The target was an FHA domain-containing protein from Nocardia, possibly a single domain of it.

Target sequence: MRKGDAMAIGTFSYTDADGNGRVLTDPIDTIAYNVQLWMDAEVVNHTDTTAWLHEAEDGDGCSRPLAPGDRIQLGDLVSSVVFG

Starting nanobody (VHH) binder, numbered sequentially: QVQLVESGGGVVQTGDSLMLSCTVSGHISSINAVGWFRQTPRKQREFVAAILVVSDEEIYGNSVKGRFTVSRDNAKNMVYLRMNSLKPEDTAVYFCAVTLRRDFNVGKPSEYNYWGQGTQVTVSS

Structure prediction before any mutation:
């Protein structure tokens, strides 16, 4: 059950499939944000909430955590991100 | 409505440092990022650097990474671009810009809603 107003406070930034830098500001907890990140994309979680990086869209498939304040260079395809 | 005024441009020599300022005024509560772009004649505006308002994350274009620093002073509503180790290829008109978008492409000028008039930086050999 979602609490309605919960948000990951801060920014989540990444390099999209075209090589462009993108930003999500104050993303809503538990919502799947469909992205298309390939290998070599840099991902930065400057929110106060864990970002779960999912292999499939809509929060499906295996996931790995990216803790608040962390950044990584991806080695895998990431198709969605869920916060919380 | 947001108003932006750049200052600090000028003529310097290769290797010099220069700091540009951007004064941001008006309806500033909706601003999500302040970006710096530059443009030479007959070329498209090139992304230089941006600072994200919510997180203070700094994002840099590849040609300036390690040499330029973006920062801000929230009390004064000012954003700065410190340019070190300047090269002749840094010669351009520099613009600050703001985006009101929450989800955006940092380096794409069309994502930015308000622009300053620009300040000239000229780097001599």
């Amino acid at each position: 059950m979602r609490k309605g107003d919960a948000m990951a406070i801060g920014t989540f930034s990444y390099t999209d499939a075209d090589g462009n830098g993108r930003v999500l500001t104050d993303p809503i907890d538990t919502i799947a944000y469909n992205v298309q990140l390939w290998m070599d994309a840099e991902v930065v979680n400057h929110t106060d909430t864990t970002a779960w990086l999912h292999e499939a869209e809509d929060g499906d498939g295996c996931s790995r955590p990216l803790a608040p304040g962390d950044r990584i260079q991806l080695g895998d395809l990431v198709s969605s991100v869920v916060f919380g | 409505q947001v108003q932006l005024v750049e200052s600090g441009g000028g003529v310097v020599q290769t290797g010099d440092s220069l700091m540009l300022s951007c004064t941001v005024s008006g309806h500033i509560s909706s601003i999500n990022a302040v970006g710096w772009f530059r443009q030479t004649p007959r070329k498209q505006r090139e992304f230089v650097a941006a600072i994200l308002v919510v997180s203070d994350e700094e994002i840099y274009g590849n040609s300036v990474k390690g040499r330029f620093t973006v920062s801000r002073d929230n009390a004064k509503n000012m954003v700065y671009l410190r340019m070190n180790s300047l090269k002749p290829e840094d010669t351009a008109v520099y613009f600050c810009a703001v985006t009101l978008r929450r989800d955006f492409n940092v380096g794409k000028p069309s994502e930015y809603n308000y622009w300053g008039q620009g300040t000239q930086v000229t780097v001599s050999s």

All structures and effects on binding described here were predicted by computation, and none was measured.

## Variant 1

R102Y+N105I, both in CDR3, was predicted to make the binder more potent than the starting sequence. Y102 gave up one of arginine's hydrogen bonds to target T25 but kept those made by its backbone, and packed against target R2 and T25. I105 extended the contact with target N20 to R22. Elsewhere, binder N32 met target T25, and binder D103 formed a salt bridge with target R22. The added packing probably helped, though neither substitution was tested alone. This variant became the parent sequence.

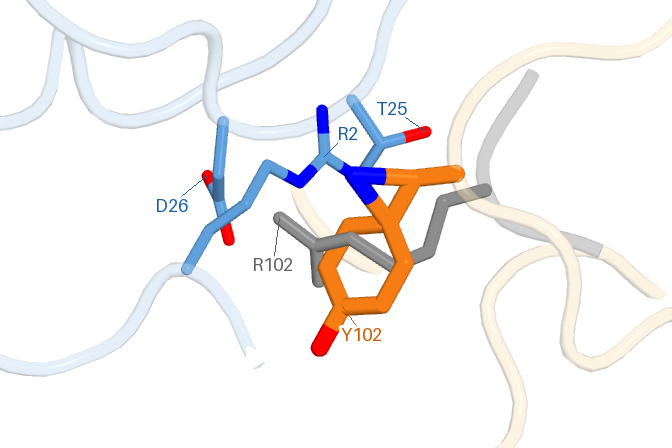
R102Y near target R2, T25 and D26, with the old side chain in gray, the new one in orange and target residues in blue. In every panel, a dashed line is a polar contact in that particular model; only those that persist from model to model count as bonds in the text.

## Variant 2

With N32Q+F104Y+I105T, predicted affinity fell far below that of the parent sequence, which was retained. In the parent, N32 in CDR1 lay against target T25, F104 against target V23, and I105 against target N20 and R22. The variant could not be placed reliably on the target, so its contacts were unknown. Adding hydroxyl groups at two hydrophobic CDR3 positions may have been costly.

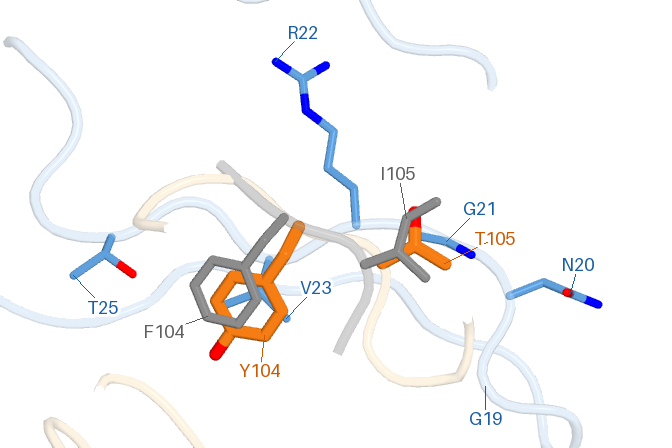
F104Y+I105T, shown with target N20, R22 and V23.

## Variant 3

The modelled consequence of L52V+I105Y was a large loss in complex formation, and both substitutions were dropped. The variant shortened a CDR2 side chain that had rested on target T11 and V23, and put a bulky ring where I105 had met target N20 and R22. No dependable binding pose emerged to show which mattered.

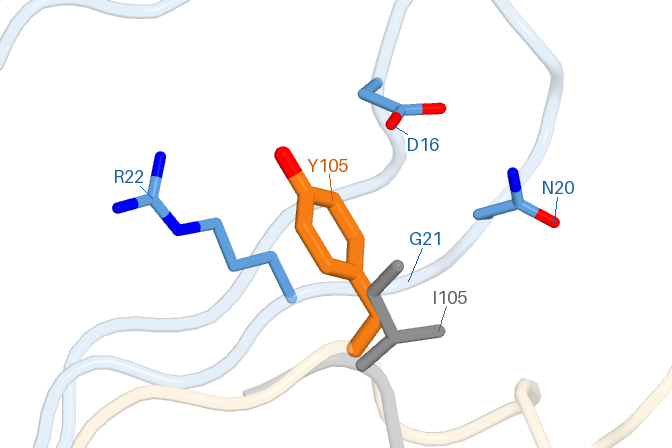
I105Y, shown with target D16, N20, G21 and R22.

## Variant 4

S30D+V54A was expected to strengthen binding, and it became the new parent sequence. Position 30 in CDR1 had no consistent target contact as either serine or aspartate. In CDR2, V54 had packed against target G10 and T25, whereas A54 reached only G10. A smaller side chain may have fitted more comfortably there, but the contacts alone did not explain the gain.

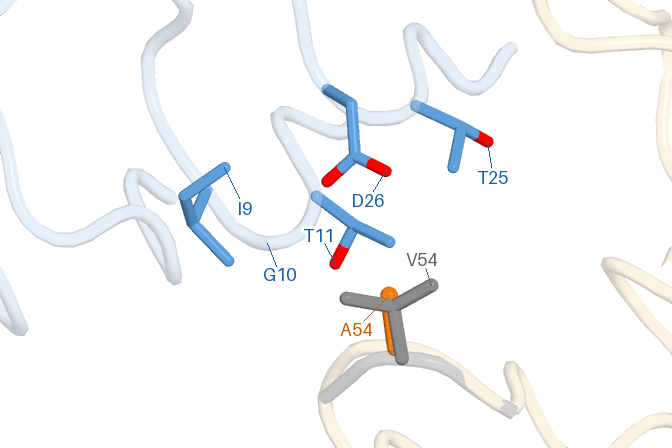
V54A beside target G10, T11 and T25.

## Variant 5

Y102R+G107T was predicted to leave the binder far less potent, so the parent sequence stood. R102 kept the backbone hydrogen bonds to target T25 and added bonds to the backbone of target T25 and D26. However, the tyrosine's packing on target M1 and T25 disappeared, as did the contact between binder N32 and target T25. Position 107 only grazed the target before and after. The extra hydrogen bonds apparently could not make up for the lost packing.

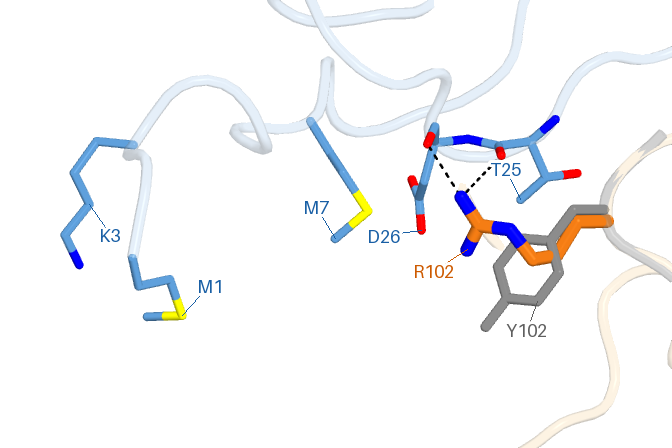
Y102R near target M1, T25 and D26.

## Variant 6

Predicted affinity was reduced by I28T+Y102R+V106I, and the variant was set aside. R102 again traded packing for hydrogen bonds, and binder N32 again lost target T25. I106 kept valine's backbone bond and packing with target G21 while also reaching target V23. Position 28 in CDR1 made no lasting contact in either form. The recurring changes suggested arginine as the liability.

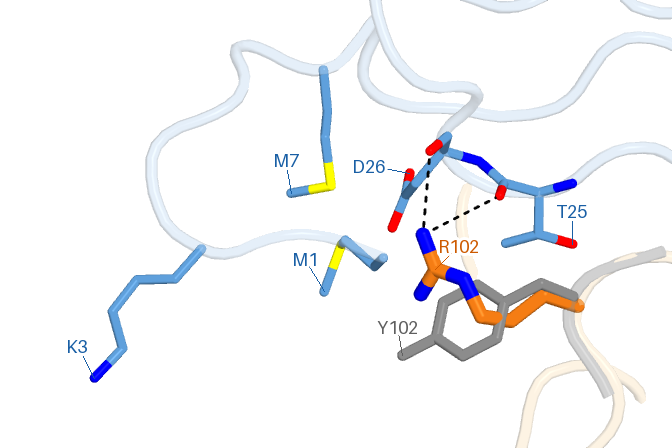
Y102R, shown with target M1, M7, T25 and D26.

## Variant 7

For R101K+Y102W+D103H, the computed effect on complex formation was a loss, leaving the parent sequence in place. K101 lost arginine's faint contact with target T25. W102 preserved the backbone bonds and packing at target T25 but leaned on target M7 instead of M1. H103 kept target L24 and gained Y33, while forfeiting aspartate's salt bridge to target R22. Removing an acid near that arginine may have contributed.

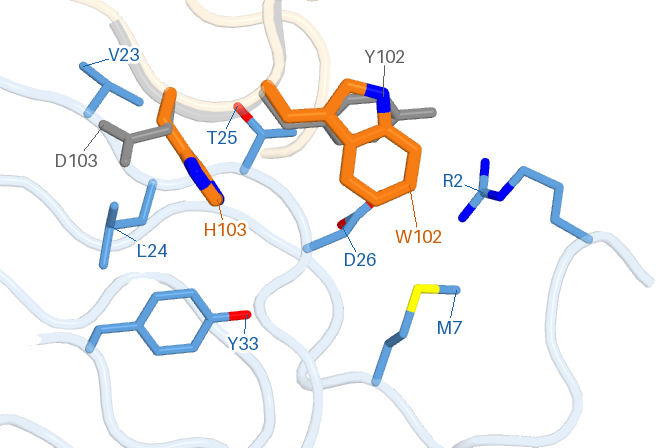
Y102W+D103H among target M7, L24, T25 and Y33.

## Variant 8

D103E+I105R was expected to weaken binding and was not carried forward. The longer E103 packed against target L24 and Y33 but no longer made the salt bridge to target R22. R105 lost isoleucine's contact with target N20 and brought a positive charge close to target R22. Repulsion between the two arginines was a plausible cause.

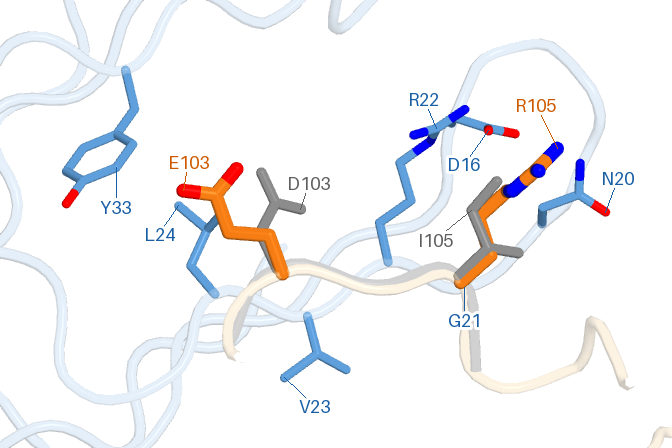
D103E+I105R near target N20, R22, L24 and Y33.

## Variant 9

A54G+Y102F+V106I gave a binder predicted to be much less potent than the parent sequence, and it was discarded. Without alanine's methyl group, G54 only brushed target G10 and T11. F102 held on to target T25 and packed against target R2 in place of M1, while I106 reproduced valine's contacts with target G21. Lost packing and greater CDR2 flexibility might have mattered, but these modest contact changes did not account for so large a drop.

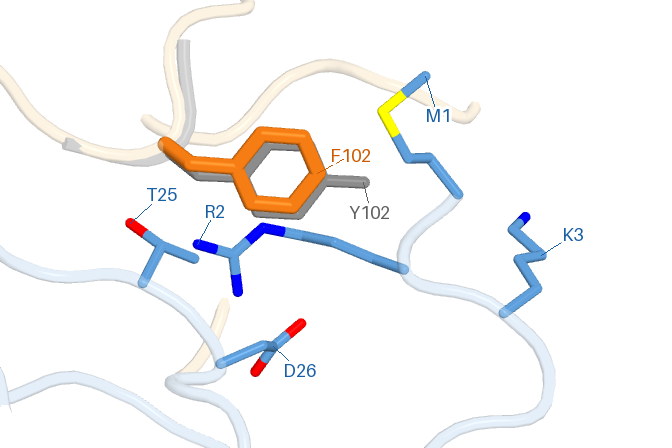
Y102F beside target M1, R2 and T25.

## Variant 10

Modelled affinity was severely compromised by Y102A+G107L, and the parent sequence was kept. A102 retained the backbone bonds to target T25 but lost the ring's packing on target M1 and T25. L107 found no stable contact where glycine had skimmed target G21. Binder S55 also stopped packing on target H46, and binder V106 on target G21. Backbone bonds alone seemed insufficient at 102, although replacing G107 could also have distorted the loop.

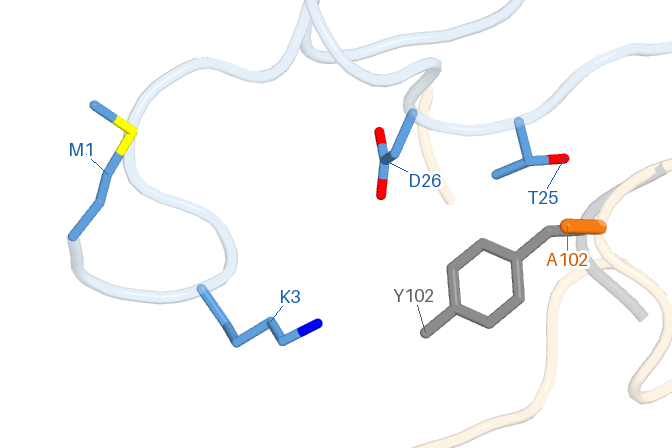
Y102A, shown with target M1, T25 and D26.

## Variant 11

L52Y+A54V+I59L brought a large predicted loss in complex formation and was not kept. All three positions lay in CDR2, where L52 had contacted target T11 and V23, A54 had met target G10, and I59 had lightly touched target V23. The variant's placement was too uncertain to assign contacts. Enlarging both 52 and 54 may have crowded the interface.

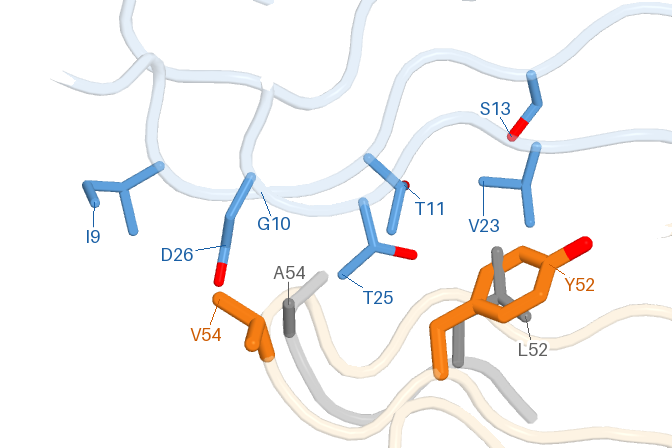
L52Y+A54V, shown with target G10, T11, V23 and T25.

## Variant 12

I59Y+R101Q+F104L was expected to weaken binding greatly, so the parent sequence remained. I59 and R101 had made only marginal contacts, with target V23 and T25 respectively, whereas F104 had both packed against target V23 and bonded to its backbone. No trustworthy complex was obtained. Loss of the phenyl ring was one possible reason, and added bulk at 59 was another.

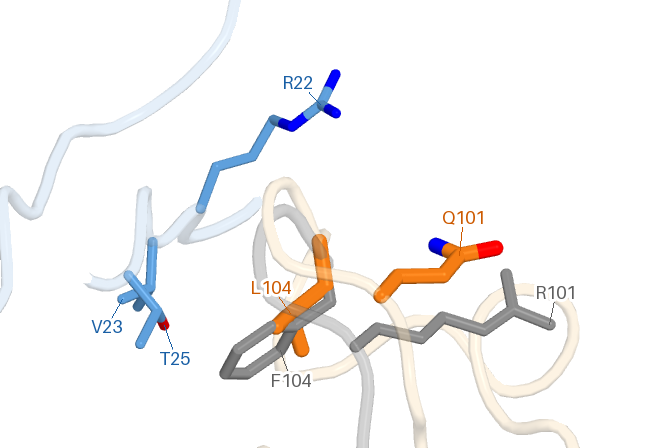
R101Q+F104L, shown with target R22, V23 and T25.

## Variant 13

Y102F+I105N was predicted to make the binder less potent, and neither substitution was adopted. F102 maintained the backbone bonds and packing at target T25 but lost tyrosine's contact with target M1. N105 still touched target N20 and R22, as isoleucine had. The tyrosine hydroxyl may have helped engage the target's N-terminus, or the nonpolar isoleucine may have packed better against the aliphatic part of target R22.

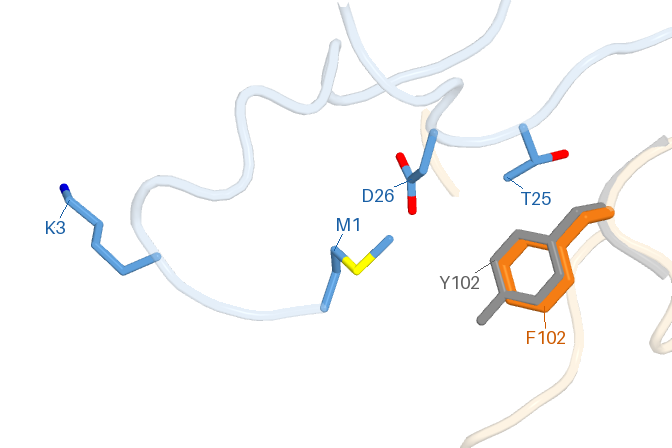
Y102F near target M1, K3 and T25.

## Variant 14

Predicted affinity improved with L52A+I59L+D103E, which became the parent sequence. A52 lost leucine's packing and only grazed target T11, while L59 packed against target V23, which isoleucine had scarcely reached. Binder S55 gained contact with target G10, and binder E57 exchanged a hydrogen bond to target H46 for one to T11. Shrinking position 52 may have let CDR2 settle differently.

E103 gave up the salt bridge to target R22, kept target L24 and added Y33. That bridge was therefore dispensable here, which pointed toward R105 as the likelier problem in variant 8.

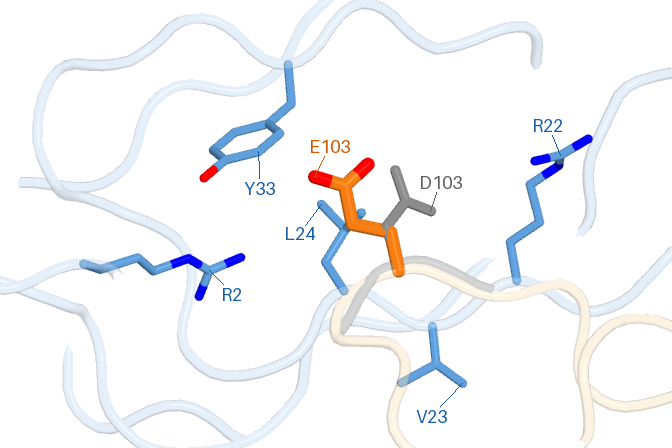
D103E among target R22, L24 and Y33.

## Variant 15

The computed result of N32K+F104S was a large loss in complex formation, and the parent sequence was unchanged. K32 packed against target T25 as asparagine had. S104 kept the backbone bond to target V23 but lost the ring's packing there, and binder Y102 lost a backbone hydrogen bond to target T25. Binder E57 regained its bond to target H46 and binder V106 reached target V23, apparently without compensating. The missing hydrophobic contact at 104 was the likeliest cause.

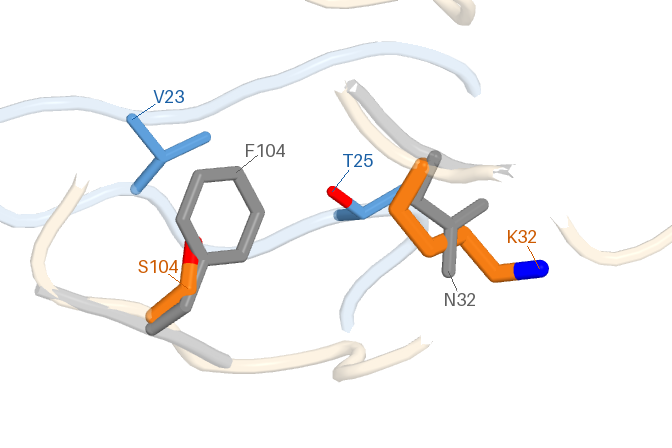
N32K+F104S beside target V23 and T25.

## Variant 16

A54V+Y102R, which restored two starting residues, was expected to weaken binding and was dropped. V54 regained target T25 alongside G10. R102 hydrogen-bonded to the backbone of target T25 and D26 but lost tyrosine's packing on target R2 and T25. Binder N32 parted from target T25, as in the earlier returns to arginine, and binder E103 from target Y33. The ring at 102 thus seemed to support neighbouring contacts as well as its own.

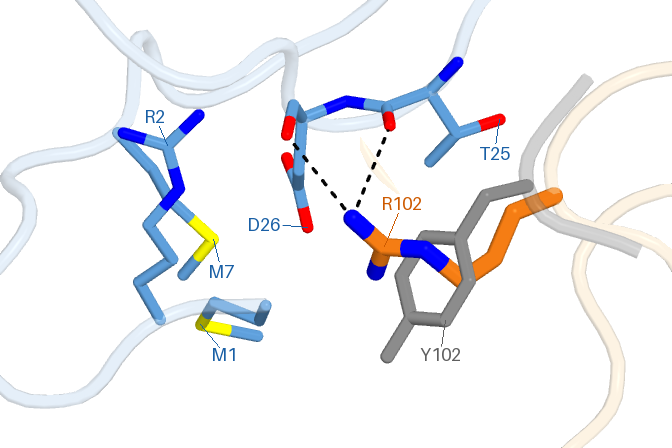
Y102R near target R2, T25 and D26.

## Variant 17

L59I+V106F was predicted to lower potency relative to the parent sequence and was not retained. I59 made only a glancing contact with target V23, where leucine had packed. F106 kept the backbone bond and packing with target G21 and also reached V23, but binder E103 lost target Y33. Leucine's shape may have suited 59 better, and extra bulk at 106 did not rescue the variant.

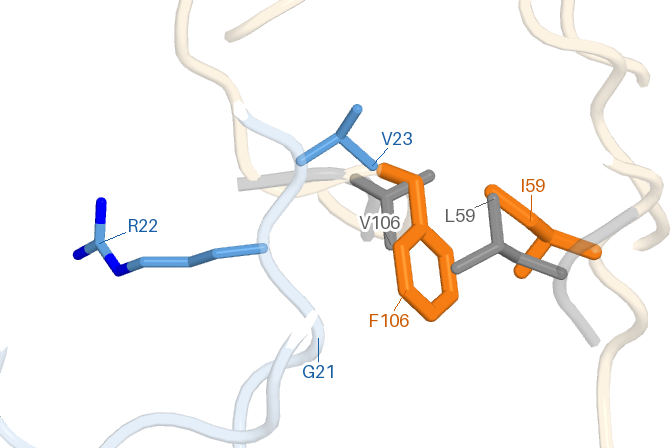
L59I+V106F beside target G21, R22 and V23.

## What the predictions favored

The best design was variant 14, carrying S30D+L52A+V54A+I59L+R102Y+D103E+N105I. Its predicted binding was far better than that of the starting sequence, and its interface was modelled with confidence.

Final sequence: QVQLVESGGGVVQTGDSLMLSCTVSGHISDINAVGWFRQTPRKQREFVAAIAVASDEELYGNSVKGRFTVSRDNAKNMVYLRMNSLKPEDTAVYFCAVTLRYEFIVGKPSEYNYWGQGTQVTVSS

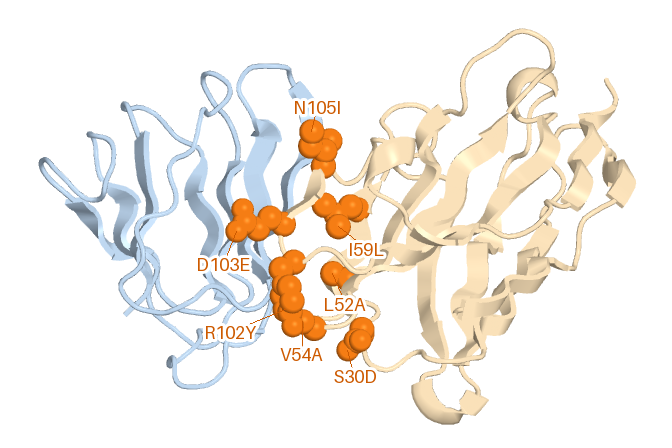
The whole final complex, with the target in pale blue, the binder in pale orange and side chains that differ from the start as orange spheres.

The predictions favored a CDR3 running along an exposed target strand, with binder positions 102, 104 and 106 bonded backbone to backbone with target T25, V23 and G21. Those bonds persisted in several weaker variants, so side chains appeared to make the difference. Because substitutions always came in groups, each preference was an inference.

In CDR3, the favored residues were tyrosine at 102 against target R2 and T25, phenylalanine at 104 over target V23, isoleucine at 105 against target N20 and R22, and a compact valine at 106. Position 103 accommodated either acid, with glutamate packing on target L24 and Y33. In CDR2, the best design had alanines at 52 and 54, leucine at 59 against target V23, and polar S55 and E57 hydrogen-bonding to target T11, with E57 also bonding to target S13. N32 in CDR1 added packing on target T25.

The predictions disfavored variants that replaced Y102 or F104, put a positive charge at 105 beside target R22, enlarged positions 106 or 107, or placed tyrosine at 52 or glycine at 54.